The target is a probable nicotinate-nucleotide adenylyltransferase from the Nitrospinae/Tectomicrobia group.

Its sequence is: MRNSRKNQGERLRVGILGGTFNPIHYGHLRSAEEVRKALLLDEIRFVPSALPPHKSQDEVASAADRLEMVRIALEDYPAYVCDPVEVERGGLSYTLDTWEELTRGASDDNNMFFIIGADAFLELGTWHKPKEVLNAVDFAVTLRGNQHSSAYLEALLRVIQEIEPGYCMGKCLKEAEFTDKKRVIKFVPITEVDISATRIRQHIKESYSIRHLLPREVELFIIRRRLYGHSGTVC

The starting minibinder, 75 residues long, is: SIEELVEEGKEAAKKILAAFASYVKSQLKEMKSAEEIEKFLDKNIFALYIYGPAFGILEVARELIDFAEEQIAKL

A model of the two together, with the target as the first chain:
């Protein structure tokens, strides 16, 4: 059933959470929910990458397995949607290509946000067509730990302005705005959760439990598929 | 002040989490199999991470996991 609060001509407010999800875990799910609530989003679309551009290929589960783990993790949560667009397209995944495909028919009403961690956002200058990205894409930049400081926010603004000088910090210090293009970058504090995909994969290699770091059905899938070197024995 | 509001939010989260933990533990005590306990725990850990307050989630998750393991050991 469609979210009924948007039936009367308002567009759905959607967050797009890209990632390798290798595997998806409770850190991903919590970050998504905190952004959803902070920005009053109706939906979060999880978009697994086909071929992650910034990671070694040696320890990355297949695109099909990563996509299936995301589907499993989201099964009981109707506000979260698994979107296979990057996996189905194949090849290297670029933010502009995914954004354009997901926003077809969209207007300039700031209803869609690309969700990204502050550390990854600081690398924006290394992305494919970074100025075009900042001219076309609205962002939700998640802040954890000490990333709330004014010094950190100033560093974020400097990276933004070096690429697109038209951005200015908003009066509330909660966003940067590019008024001429009707673009916005929201800064969203989130709960720091000590769970990472790298640590999960390491636990598997060392035969340590990954119980309760991700949904149980995702854990069972990892075991069944023997992902990341798992023995296949249920603990 | 902002500091006072943050502390009030932490105290409210603490109360919510204590009630949640008490409820989950009361249900776990009544269960007769490891499978039932693990299934109930998994659903409540999921809900805790998704819907819980901004503060105290990790500590409560560990508390509930430890408690569930204790209940399983008594079977």
């Amino acid at each position: 059933m469609r979210n009924s609060r948007k039936n009367q001509g308002e567009r759905l407010r959607v967050g797009i959470l890209g990632g390798t999800f290798n595997p998806i875990h409770y850190g991903h799910l919590r970050s998504a929910e905190e952004v959803r609530k902070a920005l009053l989003l109706d939906e979060i679309r999880f978009v697994p990458s086909a071929l992650p551009p910034h990671k070694s290929q040696d320890e990355v589960a297949s695109a099909a397995d990563r996509l299936e783990m995301v589907r499993i993790a989201l099964e009981d949560y109707p506000a979260y949607v698994c979107d296979p667009v990057e996996v189905e397209r194949g090849g290297l995944s670029y933010t502009l290509d995914t954004w354009e495909e997901l926003t077809r028919g969209a207007s300039d009403d700031n209803n869609m946000f690309f969700i990204i961690g502050a550390d990854a956002f600081l690398e924006l200058g290394t992305w494919h067509k970074p100025k075009e990205v900042l001219n076309a894409v609205d962002f939700a930049v998640t802040l954890r730990g000490n990333q709330h400081s004014s010094a950190y926010l100033e560093a974020l603004l400097r990276v933004i302005q070096e690429i697109e000088p038209g951005y200015c910090m908003g009066k509330c210090l909660k966003e940067a705005e590019f008024t001429d293009k009707k673009r916005v970058i929201k800064f969203v504090p989130i709960t720091e959760v000590d769970i990472s995909a790298t640590r999960i994969r390491q636990h598997i290699k060392e035969s340590y439990s990954i119980r309760h770091l991700l949904p149980r059905e995702v854990e069972l899938f990892i075991i069944r598929r023997r992902l990341y070197g798992h023995s296949g024995t249920v603990c | 002040s902002i500091e006072e509001l943050v502390e009030e939010g932490k105290e409210a989260a603490k109360k919510i989490l204590a009630a949640f933990a008490s409820y989950v533990k009361s249900q776990l005590k009544e269960m007769k199999s490891a499978e039932e306990i693990e299934k109930f725990l998994d659903k409540n850990i999921f809900a805790l991470y998704i819907y819980g307050p901004a503060f105290g989630i990790l500590e409560v998750a560990r508390e509930l996991i430890d408690f569930a393991e204790e209940q399983i050991a008594k079977l």

The site includes the target's helical residues Y26, L29, R30 and E33, with loops carrying Y77, V193, I195, R211 and H212. The binder meets it mainly through helix 2. Every structure and binding outcome here is computed rather than measured. Each design makes one substitution in the incumbent, the best design so far, and is compared with it.

## L48→A

Should we worry about what L48→A does to binding? Yes, binding is predicted to worsen greatly. The binder's L48, in helix 2, only grazes target R30, yet the alanine design has no reliable docking arrangement. So little contact cannot explain the loss; perhaps leucine supports the binder's own fold.

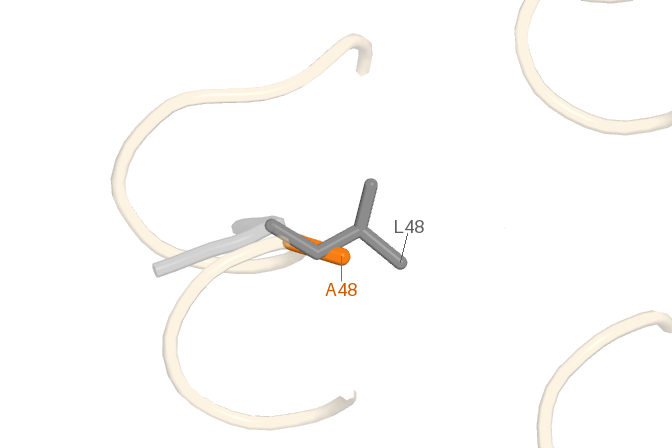
L48→A is shown with the old side chain gray and the new one orange; target residues, blue in other close-ups, are too distant to appear. Here and below, any dashes link polar atoms that lie close in one sampled model; the discussion ignores those that don't recur across predictions.

## I45→G

Is I45→G deleterious to binding? Yes, severely so in the prediction. The binder's I45 rests against target Y26 from helix 2, and with glycine the complex becomes uncertain. Glycine removes a hydrophobic side chain and tends to loosen helices, and either effect could be responsible.

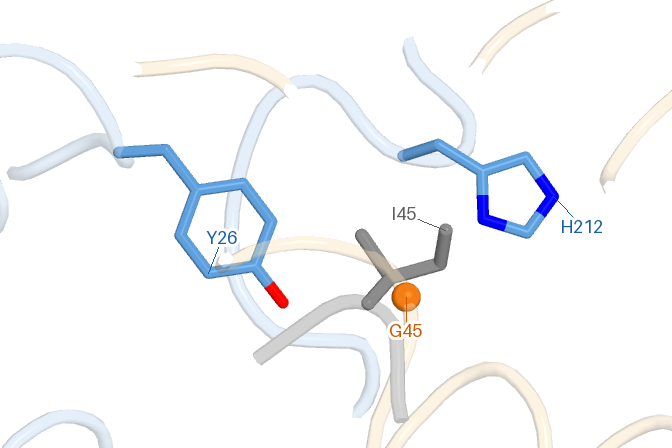
I45→G is laid onto the earlier pose, beside target Y26 and H212.

## Y51→Q

Does Y51→Q gain or lose affinity relative to the incumbent? Neither is predicted, so tyrosine stays. This helix 2 residue brushes target K37 and Y77, while glutamine brushes target R30. Trading one marginal contact for another seems to matter little.

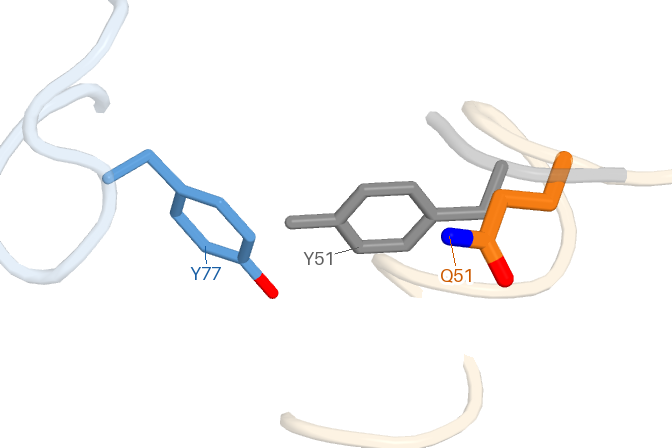
Y51→Q is shown with target Y77.

## A54→S

How should we describe the impact of A54→S? Negligible, as modelled, and the substitution is not kept. In the binder's loop after helix 2, alanine and serine both lightly touch target R30 and T191. There appears to be room for a small hydroxyl, but no reward for it.

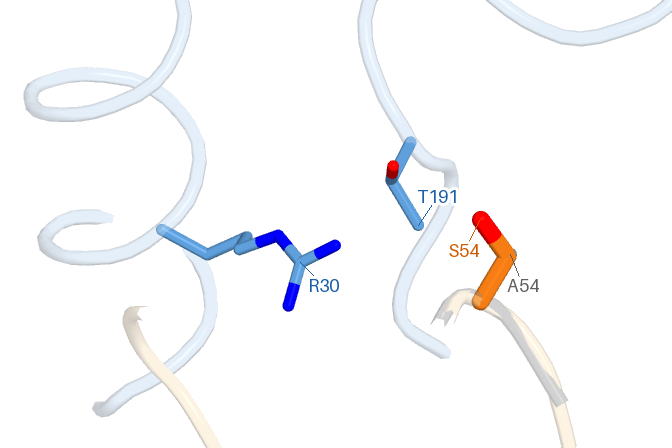
A54→S is shown near target R30 and T191, with the old binder laid onto the new pose.

## Y49→G

If the incumbent acquires Y49→G, which way does binding move? Steeply downward, by prediction. From helix 2, the tyrosine lies against target Y26, V193 and I195, and its backbone hydrogen-bonds to target R30. The glycine design cannot be placed with confidence, plausibly because it loses both packing and helical stiffness.

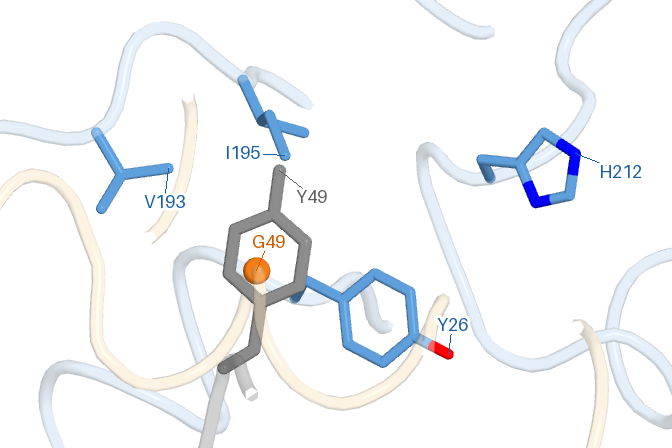
Y49→G is laid onto the earlier pose, among target Y26, V193, I195 and H212.

## P53→N

Is P53→N neutral for binding? No, it is predicted to be highly detrimental. The binder's loop proline barely reaches target R30, but asparagine leaves no dependable pose. Proline restricts the backbone, so it may hold neighbouring G52 in position for its hydrogen bond to target R30.

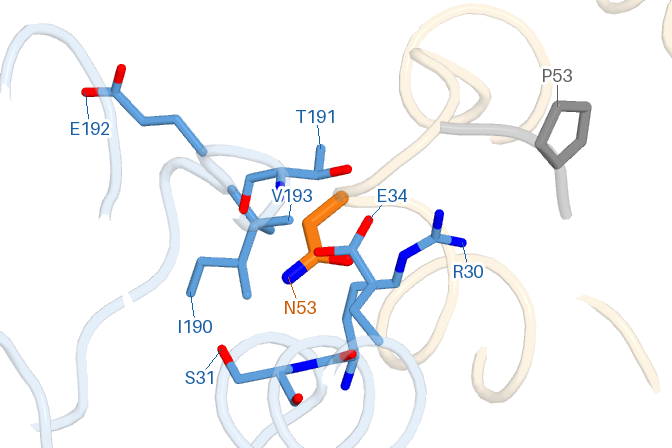
P53→N is laid onto the earlier pose, near target residues including R30, E34, T191 and V193.

## I57→L

Is I57→L any cause for concern? Yes, modelled binding is far worse. The binder's I57, in helix 3, only skims target R30, and with leucine no convincing complex emerges. The contacts do not explain this; as the two residues are isomers, the position of the branch may matter.

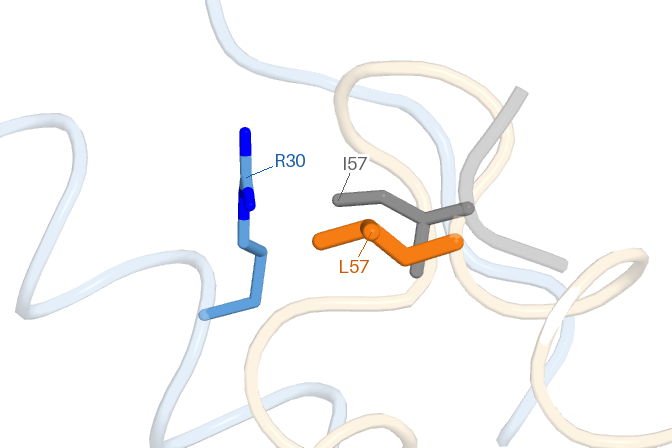
I57→L is laid onto the earlier pose, beside target R30.

## F46→K

Does F46→K harm binding? No, it is predicted to help, and this design becomes the incumbent. Phenylalanine in helix 2 contacts target Y26, L29 and P215, whereas lysine lies against target Y26 and Y77. The binder's I45 also shifts from target Y26 to H212. Lysine offers a flexible hydrocarbon stem with a polar tip, which may suit a spot bordered by tyrosines.

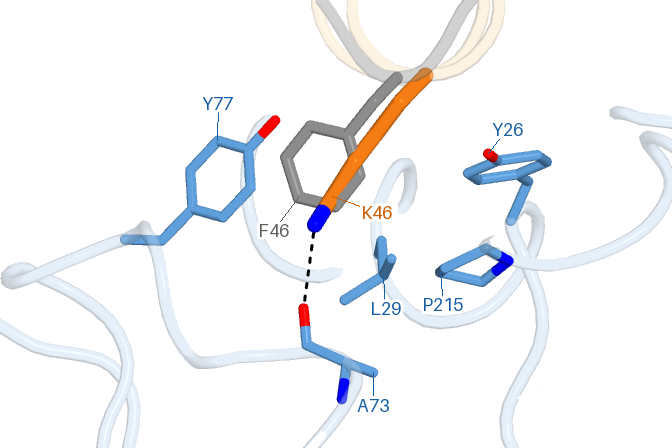
F46→K is shown with target Y26, L29, A73, Y77 and P215.

## L48→Y

Is affinity gained or lost with L48→Y? It is lost, according to the prediction. Leucine in helix 2 makes only glancing contact with target R30, and tyrosine leaves the binder's placement in doubt. With both a smaller and a larger residue faring worse, the constraint may be fit within the binder.

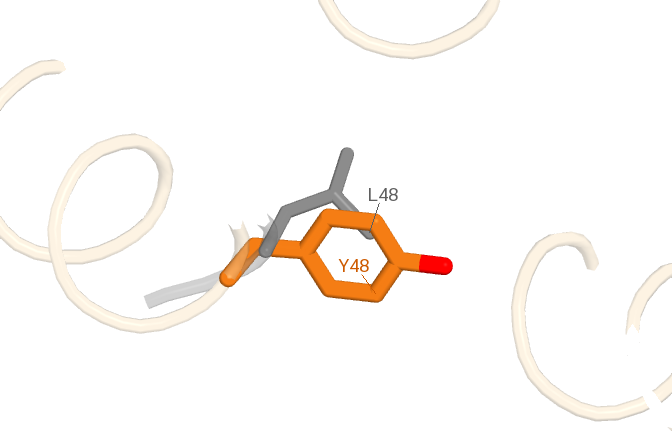
L48→Y is shown with no target residue close enough to draw.

## Y49→M

What impact does Y49→M have on binding? A positive one, as computed, so it joins K46 in the incumbent. Methionine gives up tyrosine's contacts with target V193 and I195 but keeps the packing on Y26 and the backbone hydrogen bond to R30. The binder's K46 also gains contact with target P215. Unlike glycine, methionine is hydrophobic and favors helices, and it may adapt to this surface more easily than a rigid ring.

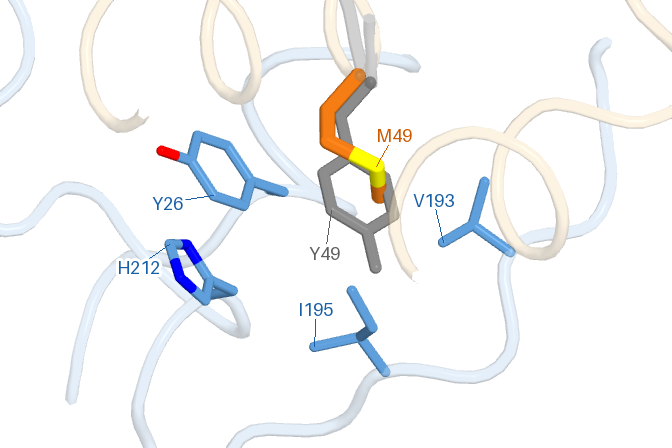
Y49→M is shown with target Y26, V193, I195 and H212.

## R62→E

Suppose the incumbent takes on R62→E: where does binding go? Downward, in the prediction. Neither side chain at this helix 3 position holds a steady target contact in this comparison, so the contacts offer no explanation. Reversing the charge might disturb longer-range electrostatics.

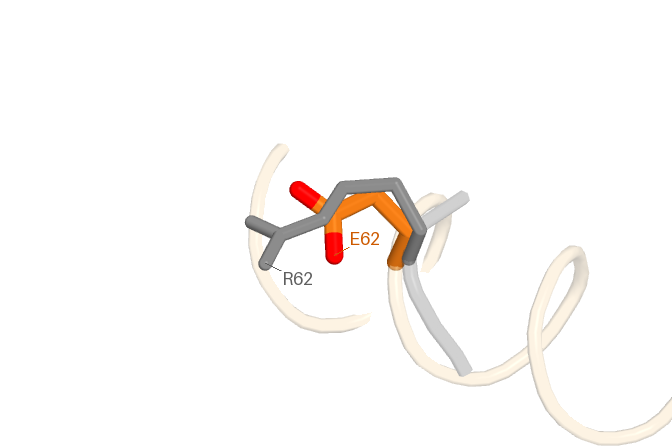
R62→E is shown with no target residue near enough to appear.

## P53→Q

Does P53→Q leave binding unchanged? No, a large loss is predicted. In the present incumbent, the backbone of P53 hydrogen-bonds to target R30, while the glutamine design finds no trustworthy pose. Asparagine and glutamine fare alike, suggesting that the loop depends on proline's rigidity.

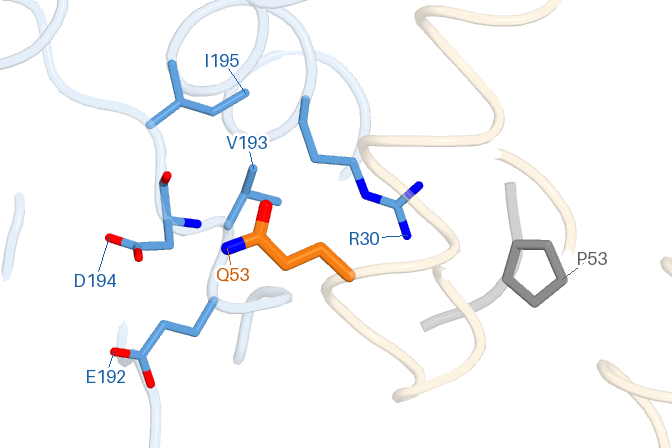
P53→Q is laid onto the earlier pose, near target R30, E192, V193, D194 and I195.

## Y51→H

Should Y51→H worry us? No, it is expected to enhance binding, and it is carried forward. By now the binder's Y51 sits against target E33 and Y77, and histidine keeps the E33 contact. Its smaller polar ring may suit that acidic neighbour, although the neutral glutamine result comes from a different incumbent, which limits comparison.

Elsewhere, binder E38 gains a salt bridge to target R216, binder L58 meets target I195, and binder I45 returns from target H212 to Y26. Binder L41 and K46 lose touch with target H212 and P215, respectively. The benefit may therefore reflect a wider resettling.

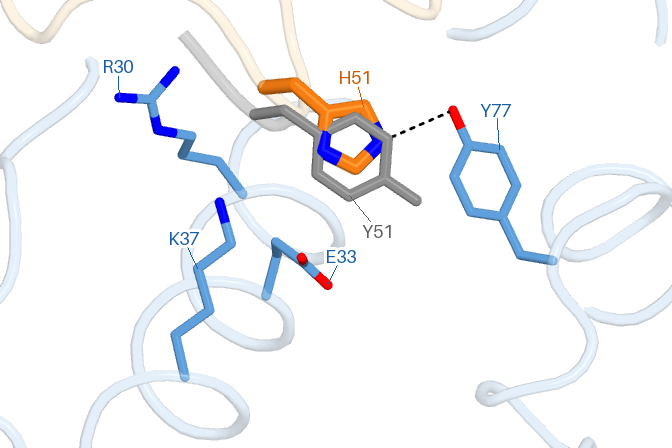
Y51→H is shown with target R30, E33, K37 and Y77.

## E38→D

Is E38→D damaging to binding? No, it is modelled as advantageous and enters the incumbent. Shortening this helix 2 acid moves its salt bridge from target R216 to R211, and binder I57 and L58 both gain packing on target V193. Since the charge is unchanged, the shorter reach may let helix 3 sit more snugly.

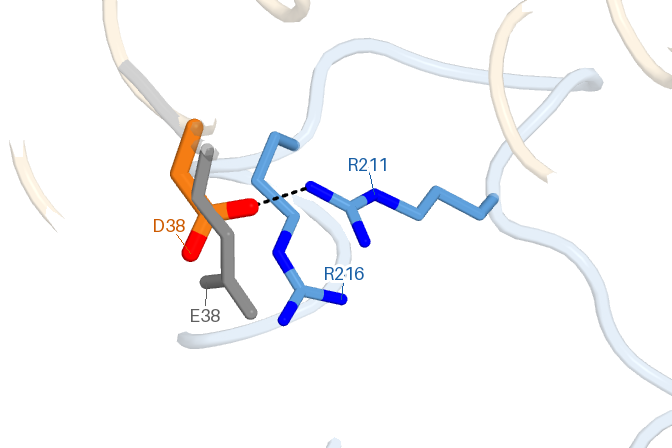
E38→D is shown with target R211 and R216.

## K46→I

Does the K46→I design lose or gain affinity? It loses predicted affinity, so lysine stays. Both residues pack against target Y26 and Y77, but lysine by now also hydrogen-bonds to the backbone of target A73. Isoleucine lacks that bond, and binder I57 loses contact with target V193. As phenylalanine also ranks below lysine, the polar tip probably contributes.

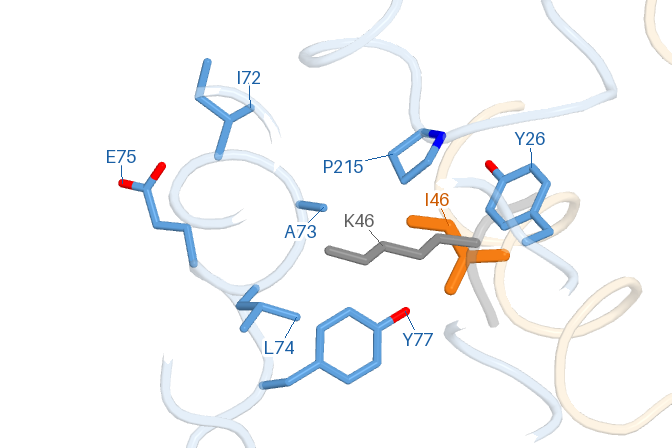
K46→I is shown with target residues including Y26, A73, Y77 and P215.

## A54→R

What is the effect of A54→R on binding? Strongly negative, as predicted. The binder's loop alanine grazes target R30, T191, E192 and V193; arginine grazes R30, E34 and P189 through T191, with no salt bridge. Binder L41 and I45 pick up target H212, but I45 leaves target Y26, and binder I57 and L58 leave target V193. Where serine is tolerated, a bulky charged residue seems to displace the binder.

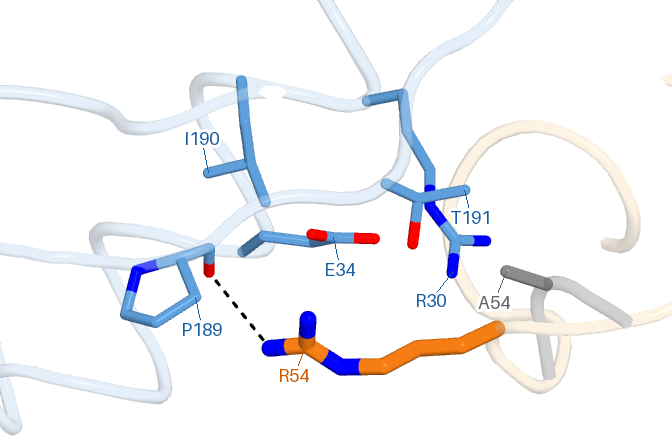
A54→R is shown near target R30, E34, P189, I190 and T191, with the old binder laid onto the new pose.

## What the target wants

The best design carries E38→D/F46→K/Y49→M/Y51→H. It ranks far above the start in predicted binding, and its interface is modelled with confidence.

Its sequence is: SIEELVEEGKEAAKKILAAFASYVKSQLKEMKSAEEIDKFLDKNIKALMIHGPAFGILEVARELIDFAEEQIAKL

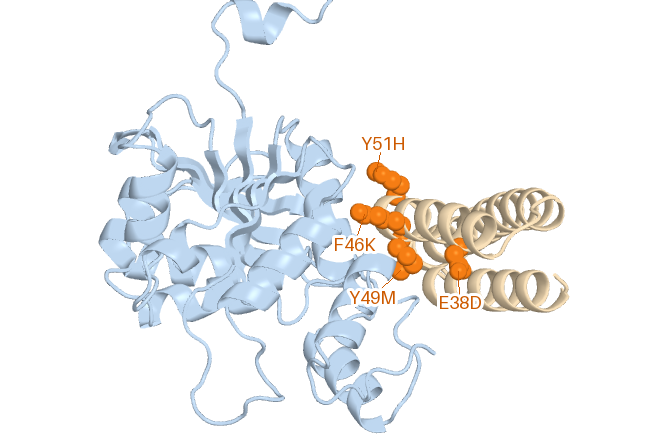
The final complex shows the target in pale blue and the binder in pale orange, with side chains that differ from the start as orange spheres.

The predictions favor a helix that covers target Y26 with aliphatic side chains: isoleucine at binder position 45, methionine at 49, and lysine at 46, which also bonds to the backbone of target A73. Alongside, hydrophobic binder I50 covers target L29, E33 and Y77, while the small polar ring of binder H51 touches target E33 and hydrogen-bonds to Y77. The backbones of binder M49 and G52 hold target R30.

The favored design also meets target R211 with acids: binder D38, D42 and E69, of which only position 38 is varied. From helix 3, binder I57 and L58 cover target V193, and binder R62 and I65 rest on target H212.

Within the binder, the predictions argue against glycine at 45 or 49, phenylalanine or isoleucine at 46, a bulky charged residue at 54, and charge reversal at 62. They also favor keeping L48, P53 and I57, whose replacement is costly even where they scarcely touch the target.